# Antibody variants against Elongin-B

Target, Elongin-B: MDVFLMIRRKKLTIFTDAKDTTTVLELKKIIEGILKIPPQDQQLFNKDNTIMEDDRMLQDYGLTSATAKAQSPATVGLAVRESVDTFEHLELTPYSAPPDLPDVMKSQEANGQEQSS

Starting antibody Fv, numbered sequentially along each chain: VH: EVQLQESGPSLVKPSQTLSLTCSVTGDSIRNHGWSWIRKFPGNKLEYMGYIYTDGVTNYHPSLKSRISITRDTSKNQYYLQLNSVTTEDTATYYCASRSGRVWGAGTTVTVSS VL: DIVLTQSPATLSVTPGDSVSLSCRASQSVDFILHWYQQKSHESPRLLIKYADMLQSGIPSRFSGSGSGTDFTLSINSVETEDFGMYFCQQSYGKSYTFGGGTKLEIK

In silico complex, binder last:
Amino acid sequence: MDVFLMIRRKKLTIFTDAKDTTTVLELKKIIEGILKIPPQDQQLFNKDNTIMEDDRMLQDYGLTSATAKAQSPATVGLAVRESVDTFEHLELTPYSAPPDLPDVMKSQEANGQEQSS
Amino acid sequence: EVQLQESGPSLVKPSQTLSLTCSVTGDSIRNHGWSWIRKFPGNKLEYMGYIYTDGVTNYHPSLKSRISITRDTSKNQYYLQLNSVTTEDTATYYCASRSGRVWGAGTTVTVSS
Amino acid sequence: DIVLTQSPATLSVTPGDSVSLSCRASQSVDFILHWYQQKSHESPRLLIKYADMLQSGIPSRFSGSGSGTDFTLSINSVETEDFGMYFCQQSYGKSYTFGGGTKLEIK
Repeated sequence: MDVFLMIRRKKLTIFTDAKDTTTVLELKKIIEGILKIPPQDQQLFNKDNTIMEDDRMLQDYGLTSATAKAQSPATVGLAVRESVDTFEHLELTPYSAPPDLPDVMKSQEANGQEQSS
Repeated sequence: EVQLQESGPSLVKPSQTLSLTCSVTGDSIRNHGWSWIRKFPGNKLEYMGYIYTDGVTNYHPSLKSRISITRDTSKNQYYLQLNSVTTEDTATYYCASRSGRVWGAGTTVTVSS
Repeated sequence: DIVLTQSPATLSVTPGDSVSLSCRASQSVDFILHWYQQKSHESPRLLIKYADMLQSGIPSRFSGSGSGTDFTLSINSVETEDFGMYFCQQSYGKSYTFGGGTKLEIK
């Protein structure tokens, strides 16, 4: 089943799609393709700021076709490694208005794209 | 910086329960998954089991009937309980993050009458 | 259980040599294989995740390769601090397993 995601880091927003059976590691590899940040330098966060673990599926975190829709993507937070031992603080910048969806996400199809507020 | 430290008895009698504590500093225990791993005499490692960030556990099949991994987020600690120990459970026990990046120093437990 | 067989059991080398350590799985683990170093009286140290991802803070002389059932850890120009035990570990199955280890020792 398709799931549609907003990957958010500070003011950055990336829209992408996946499957509910996609693993967190697979999602990190999709993000690597877009942002050029290796998976080991990524932390992904569920809606309750729980760190998502590489071998779990998106559906294990409640990311399903019912909760992550093309017209209403679910948010996944991203923090990036700052040093060998530390990751940046998770900070999601509020928008004054919702970010525009890319044209491809206005149907039920989404591509990973970088978008700033 | 996340740091782990094992604590518990160094000597346990056969048929008793081995109970170990891993104390975590530098981050909330809720933010990571956690593991127990042991090293036997002879340099053999066994991955005993692990707990995910949402509390779901998985155990090595050979231990499943007698192992329990739990956590207490208010104390920032997680625990190993191993029931009905024998001399074959003599090992150095490590707590570690599931990522494998952070390890405790290890605590040696001898099972002997 | 997925059995990981490491060879050789012991590898004796002179500092400056380049070496390769083998790990073979009893069934495919795709790329979900990791490498650890453990020196005497120390805890294991993660070197490589997912077959070839060098971990932050690990010297670039370490590298990993392989997929499926056959995996290699390579050390280019061994240094004196590299002597010790090396273990592979899989997390492909729900039951994680370690290999039996390779001891890297001074010749």

All structures and binding effects described here are computed, and none has been measured.

## Heavy-chain Y52R and R101K

With heavy-chain Y52R and R101K, predicted affinity falls sharply. Y52 lies against target E53, D55 and R56 and hydrogen-bonds to D55, while R101 sits near the like-charged target R81. The variant cannot be placed reliably, so neither replacement can be singled out.

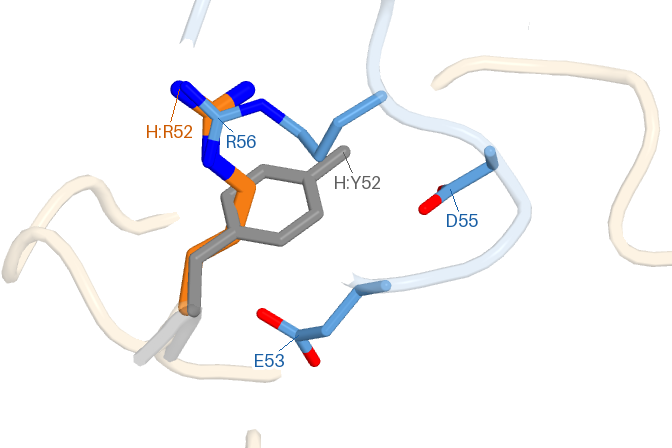
Heavy-chain Y52R overlaid on the earlier pose near target E53, D55 and R56, with the old side chain gray, the new orange and the target blue. Each close-up shows one of several predicted models, with close polar atoms joined by dashes; the description keeps to bonds found in a majority of the models.

## Heavy-chain N31V and Y52Q

Predicted binding is greatly reduced by heavy-chain N31V and Y52Q. Valine removes a polar group beside target I51, and glutamine, though able to hydrogen-bond, lacks the flat face of Y52. The pose is again uncertain, perhaps for want of that ring.

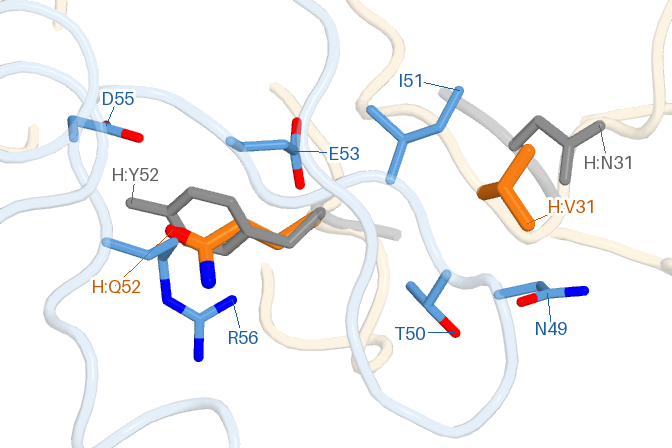
Heavy-chain Y52Q and N31V overlaid on the earlier pose near target N49, T50, I51, E53, D55 and R56.

## Light-chain F31L and S56P

Light-chain F31L and S56P leave predicted binding essentially unchanged. Leucine loses the contact F31 makes with target L25, while proline rests on target R81 and V84, where serine only grazes D41 and V84. Loss and gain may cancel. The starting sequence remains the working design.

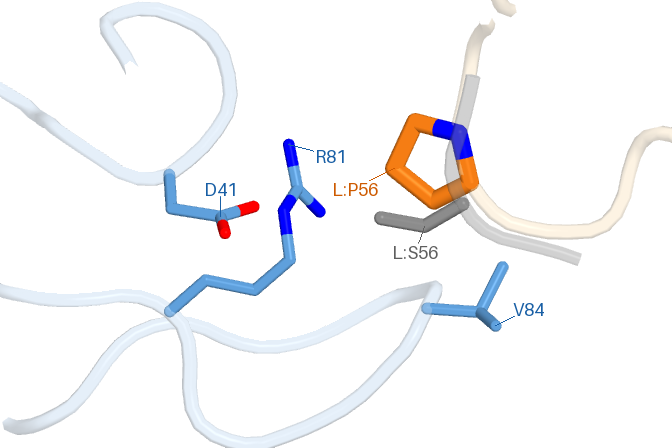
Light-chain S56P with target D41, R81 and V84.

## Heavy-chain N31R and light-chain S56R

Predicted affinity rises with heavy-chain N31R and light-chain S56R. Heavy-chain R31 keeps the contact with target I51 and adds a hydrogen bond to the backbone of N49. Light-chain R56 forms a salt bridge with target D41, despite lying near R81. Either long side chain could explain the gain, and both enter the working design.

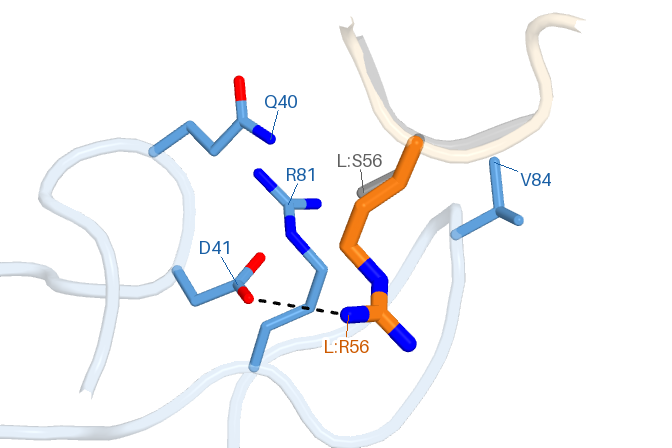
Light-chain S56R with target Q40, D41, R81 and V84.

## Heavy-chain Y52K and light-chain L54V

Combining heavy-chain Y52K with light-chain L54V reduces predicted binding severely, and no dependable pose emerges. L54 bonds to target Q40 through its backbone, which valine could in principle also do. Suspicion therefore falls on the loss of Y52 from target D55 and R56, the third such replacement to fare this way.

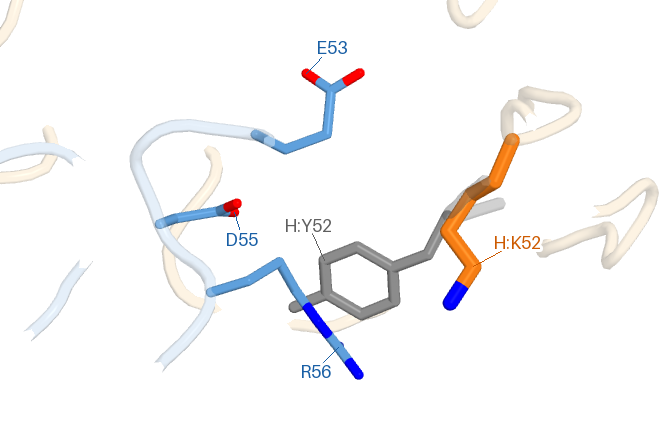
Heavy-chain Y52K with target E53, D55 and R56.

## Heavy-chain H32R and light-chain F31Y

Heavy-chain H32R with light-chain F31Y improves predicted binding. Arginine leans on target I51 much as histidine does. Tyrosine keeps the ring on target L25, and its hydroxyl turns a simple contact with K29 into a hydrogen bond. That is the clearer structural gain, though the two are not tested apart. Both are carried forward.

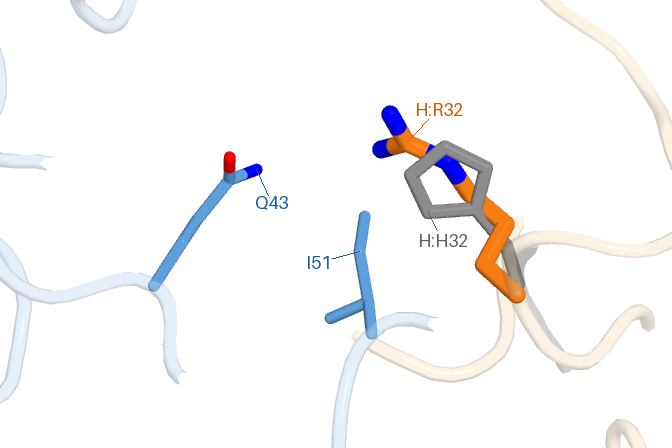
Heavy-chain H32R with target Q43 and I51.

## Heavy-chain G33A and light-chain M53I

Predicted affinity falls with heavy-chain G33A and light-chain M53I. Alanine preserves the backbone hydrogen bond to target E53 and adds packing there, as does heavy-chain R98. However, M53 spans target P39 and Q40, whereas the shorter, branched isoleucine reaches only Q40. Heavy-chain Y52 also loses its bond to target D55, and these losses may outweigh the gains.

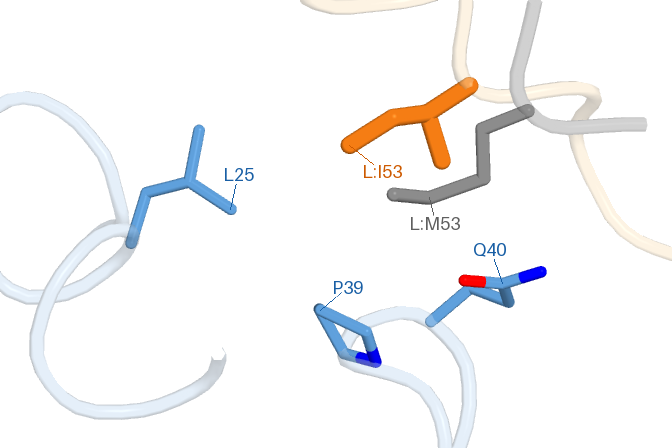
Light-chain M53I with target L25, P39 and Q40.

## Light-chain Y50H and M53I

Light-chain Y50H and M53I bring a large drop in predicted affinity. Histidine still touches target L25 and D54 but lacks the tyrosine's hydrogen bond to D54, and isoleucine again misses P39. Loosening two neighboring contacts at once may be what costs so much.

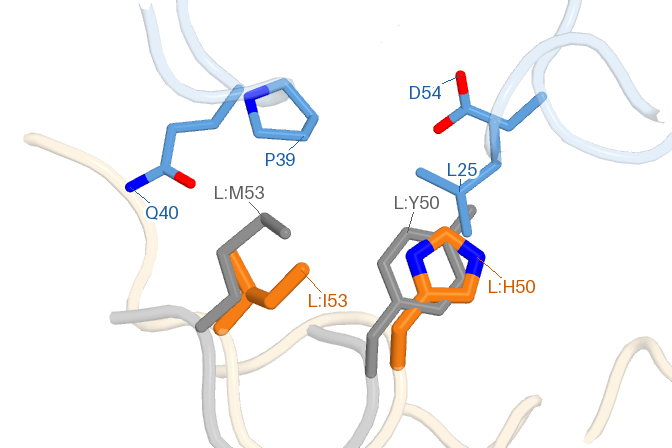
Light-chain Y50H and M53I with target L25, P39, Q40 and D54.

## Heavy-chain R101F, light-chain Y31W and Y50E

With heavy-chain R101F and light-chain Y31W and Y50E, predicted binding is much reduced and the pose is unresolved. Phenylalanine removes a like charge near target R81, but tryptophan gives up the hydroxyl that bonds to K29, and glutamate would put an acid beside D54. Repulsion there is plausible, though unproven.

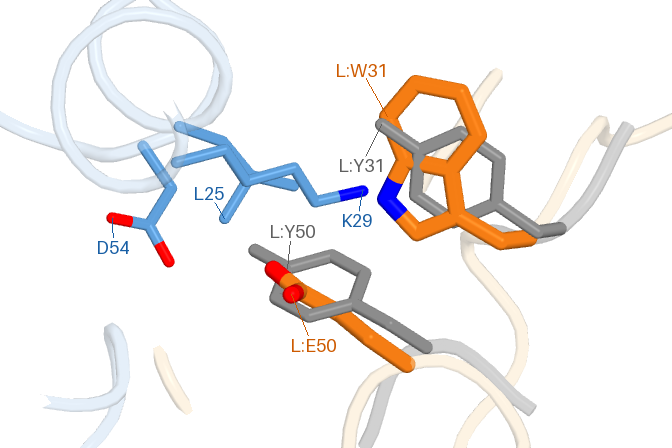
Light-chain Y50E and Y31W overlaid on the earlier pose near target L25, K29 and D54.

## Light-chain I32M and Y50H

Predicted binding is about the same with light-chain I32M and Y50H, so the working design stands. Methionine brushes target D55, where isoleucine makes no lasting contact. H50 stays on target L25 and D54 and bonds to D55 instead of D54, while heavy-chain Y52 loses its D55 bond. Histidine is tolerated in this setting, which casts more suspicion on light-chain M53I in the earlier pair.

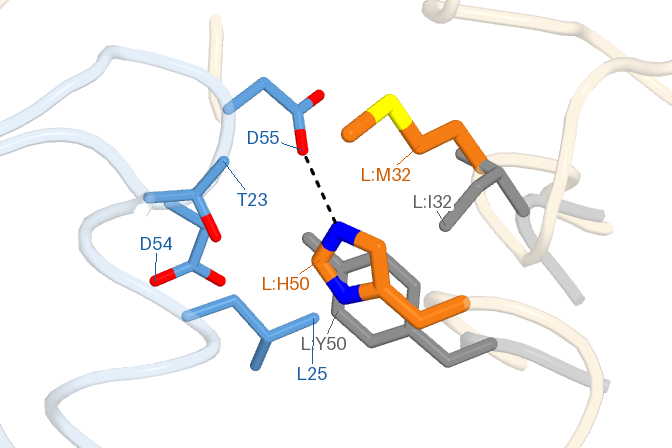
Light-chain Y50H and I32M with target T23, L25, D54 and D55.

## Heavy-chain G33K and D54Y, light-chain M53H

Predicted affinity falls steeply with heavy-chain G33K and D54Y plus light-chain M53H. Lysine adds bulk where the backbone meets target E53, tyrosine removes the salt bridge to target R56, and histidine replaces the methionine over P39 and Q40. With no trustworthy pose, any of them could be responsible.

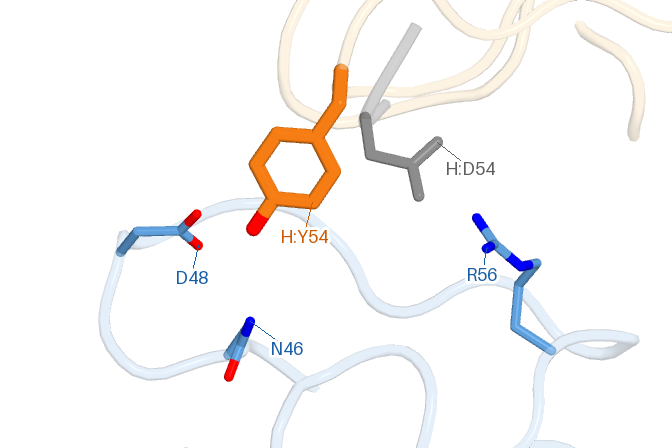
Heavy-chain D54Y overlaid on the earlier pose near target N46, D48 and R56.

## Heavy-chain R31P, G33K and R101Y

Heavy-chain R31P, G33K and R101Y greatly reduce predicted binding, leaving the placement uncertain. R31 bonds to the target backbone at N49 and I51, and proline has neither its reach nor a backbone NH. Lysine may again crowd target E53. The effect of tyrosine near target R81 cannot be separated out.

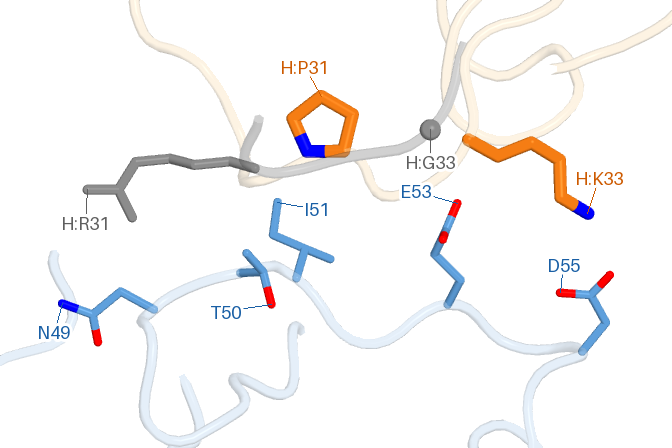
Heavy-chain R31P and G33K overlaid on the earlier pose near target N49, T50, I51, E53 and D55.

## Heavy-chain R32M, G33Q and R98H

A large fall in predicted affinity follows heavy-chain R32M, G33Q and R98H. Methionine might still cover target I51, but glutamine is another long residue at position 33, and the shorter, mostly neutral histidine is unlikely to keep R98's salt bridges to target E53 and D55. The pose is too doubtful to check this.

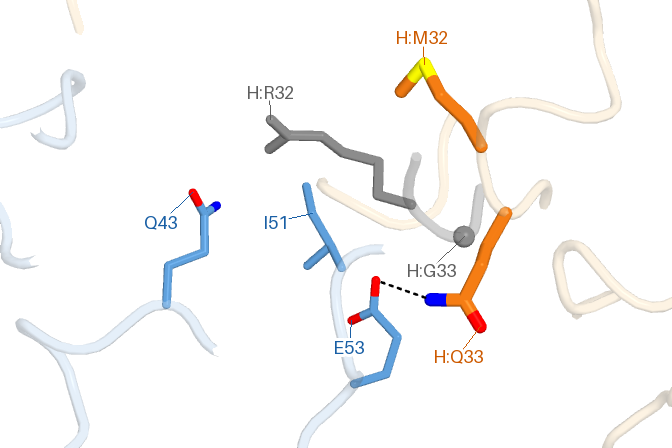
Heavy-chain R32M and G33Q with target Q43, I51 and E53.

## Heavy-chain D54Y and R98Y

Under heavy-chain D54Y and R98Y, predicted binding is far weaker and no convincing complex forms. Together they remove the acid facing target R56 and the base facing target E53 and D55. Neutral rings probably cannot replace this matched set of charges.

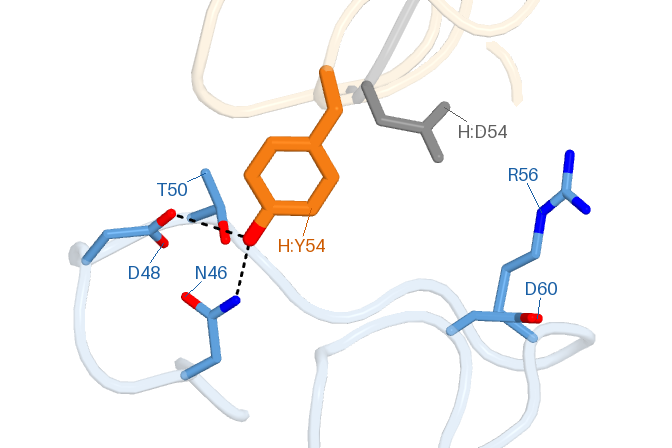
Heavy-chain D54Y with target N46, D48, T50, R56 and D60.

## Heavy-chain D54F and light-chain Y96M

Heavy-chain D54F with light-chain Y96M makes predicted affinity fall sharply, again without a settled pose. The salt bridge to target R56 is forfeited, as is the hydroxyl that bonds to target D55. Every variant with an aromatic at heavy-chain 54 fares badly, suggesting that the acid matters, although each carries other replacements.

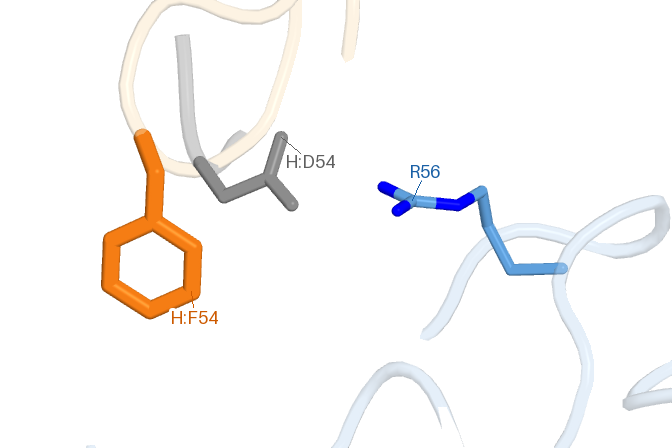
Heavy-chain D54F overlaid on the earlier pose near target R56.

## Heavy-chain T53S and light-chain I32M

Predicted binding is improved by heavy-chain T53S and light-chain I32M, and both join the working design. Threonine rests on target T50, whereas serine only skims T50, E53 and Y61. Methionine lightly meets target D55. Heavy-chain Y52 and light-chain Y50 lose their hydrogen bonds to target D55 and D54, respectively, so the contacts do not explain the gain.

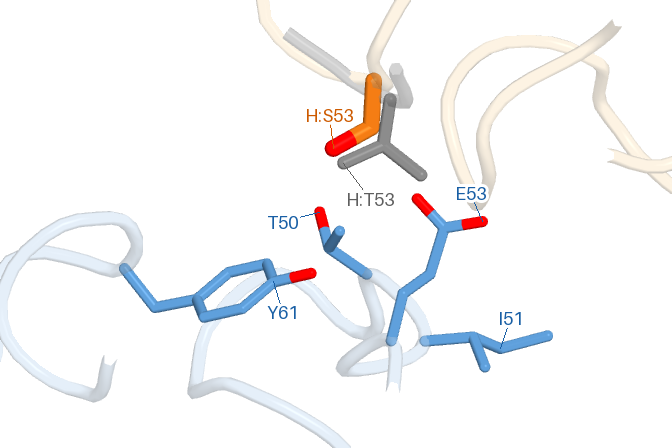
Heavy-chain T53S with target T50, I51, E53 and Y61.

## Heavy-chain G33A and N58G, light-chain V29I

With heavy-chain G33A and N58G and light-chain V29I, predicted affinity rises, and all three are kept. Alanine retains the backbone bond to target E53 and adds packing against it. The other two positions make no stable target contact before or after, so any effect is presumably indirect. Heavy-chain Y52 gains contact with target E53, heavy-chain S53 settles on T50, and light-chain Y50 bonds to D55 as light-chain Y96 lets go. Alanine evidently can fit, which points toward light-chain M53I as its troublesome partner earlier, although the background also differs.

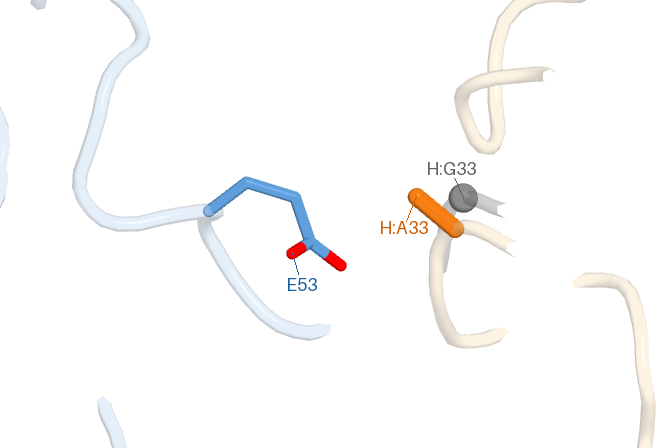
Heavy-chain G33A with target E53.

## What Elongin-B asks of a binder

This last variant is the best overall, with a confidently modelled interface and far better predicted binding than the start. It carries heavy-chain N31R, H32R, G33A, T53S and N58G, and light-chain V29I, F31Y, I32M and S56R.

Final sequence: VH: EVQLQESGPSLVKPSQTLSLTCSVTGDSIRRRAWSWIRKFPGNKLEYMGYIYSDGVTGYHPSLKSRISITRDTSKNQYYLQLNSVTTEDTATYYCASRSGRVWGAGTTVTVSS VL: DIVLTQSPATLSVTPGDSVSLSCRASQSIDYMLHWYQQKSHESPRLLIKYADMLQRGIPSRFSGSGSGTDFTLSINSVETEDFGMYFCQQSYGKSYTFGGGTKLEIK

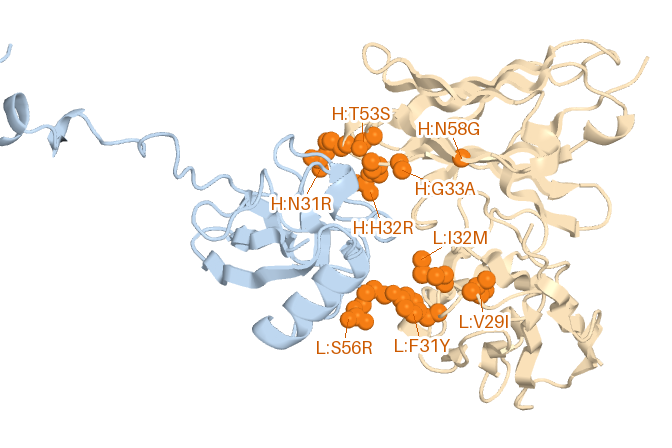
The final complex, with the target pale blue, the binder pale orange and side chains that differ from the start as orange spheres.

The predictions favor matched charges around target E53, D55 and R56: arginine at heavy-chain 98 for the two acids, aspartate at heavy-chain 54 for the base, and tyrosine at heavy-chain 52 lying across E53 and R56. Next to these, heavy-chain R30 and R31 bond to the target backbone at D48, N49 and I51, and R32 covers I51. Heavy-chain 33 suits a small residue whose backbone can reach E53.

On the light chain, the predictions favor rings at 31 and 50 against target L25, with Y50 and S91 offering hydrogen bonds to D55. A flexible methionine at 53 covers target P39 and Q40, the backbone at 54 bonds to Q40, and arginine at 56 pairs with D41.

Since replacements always come in groups, the cautions are inferences. The predictions argue against long side chains at heavy-chain 33, proline at heavy-chain 31, and giving up the ring at heavy-chain 52 or the charges at 54 and 98. On the light chain, they disfavor an acid at 50 and isoleucine at 53. Like charges near target R81 appear tolerable, since the best design keeps two.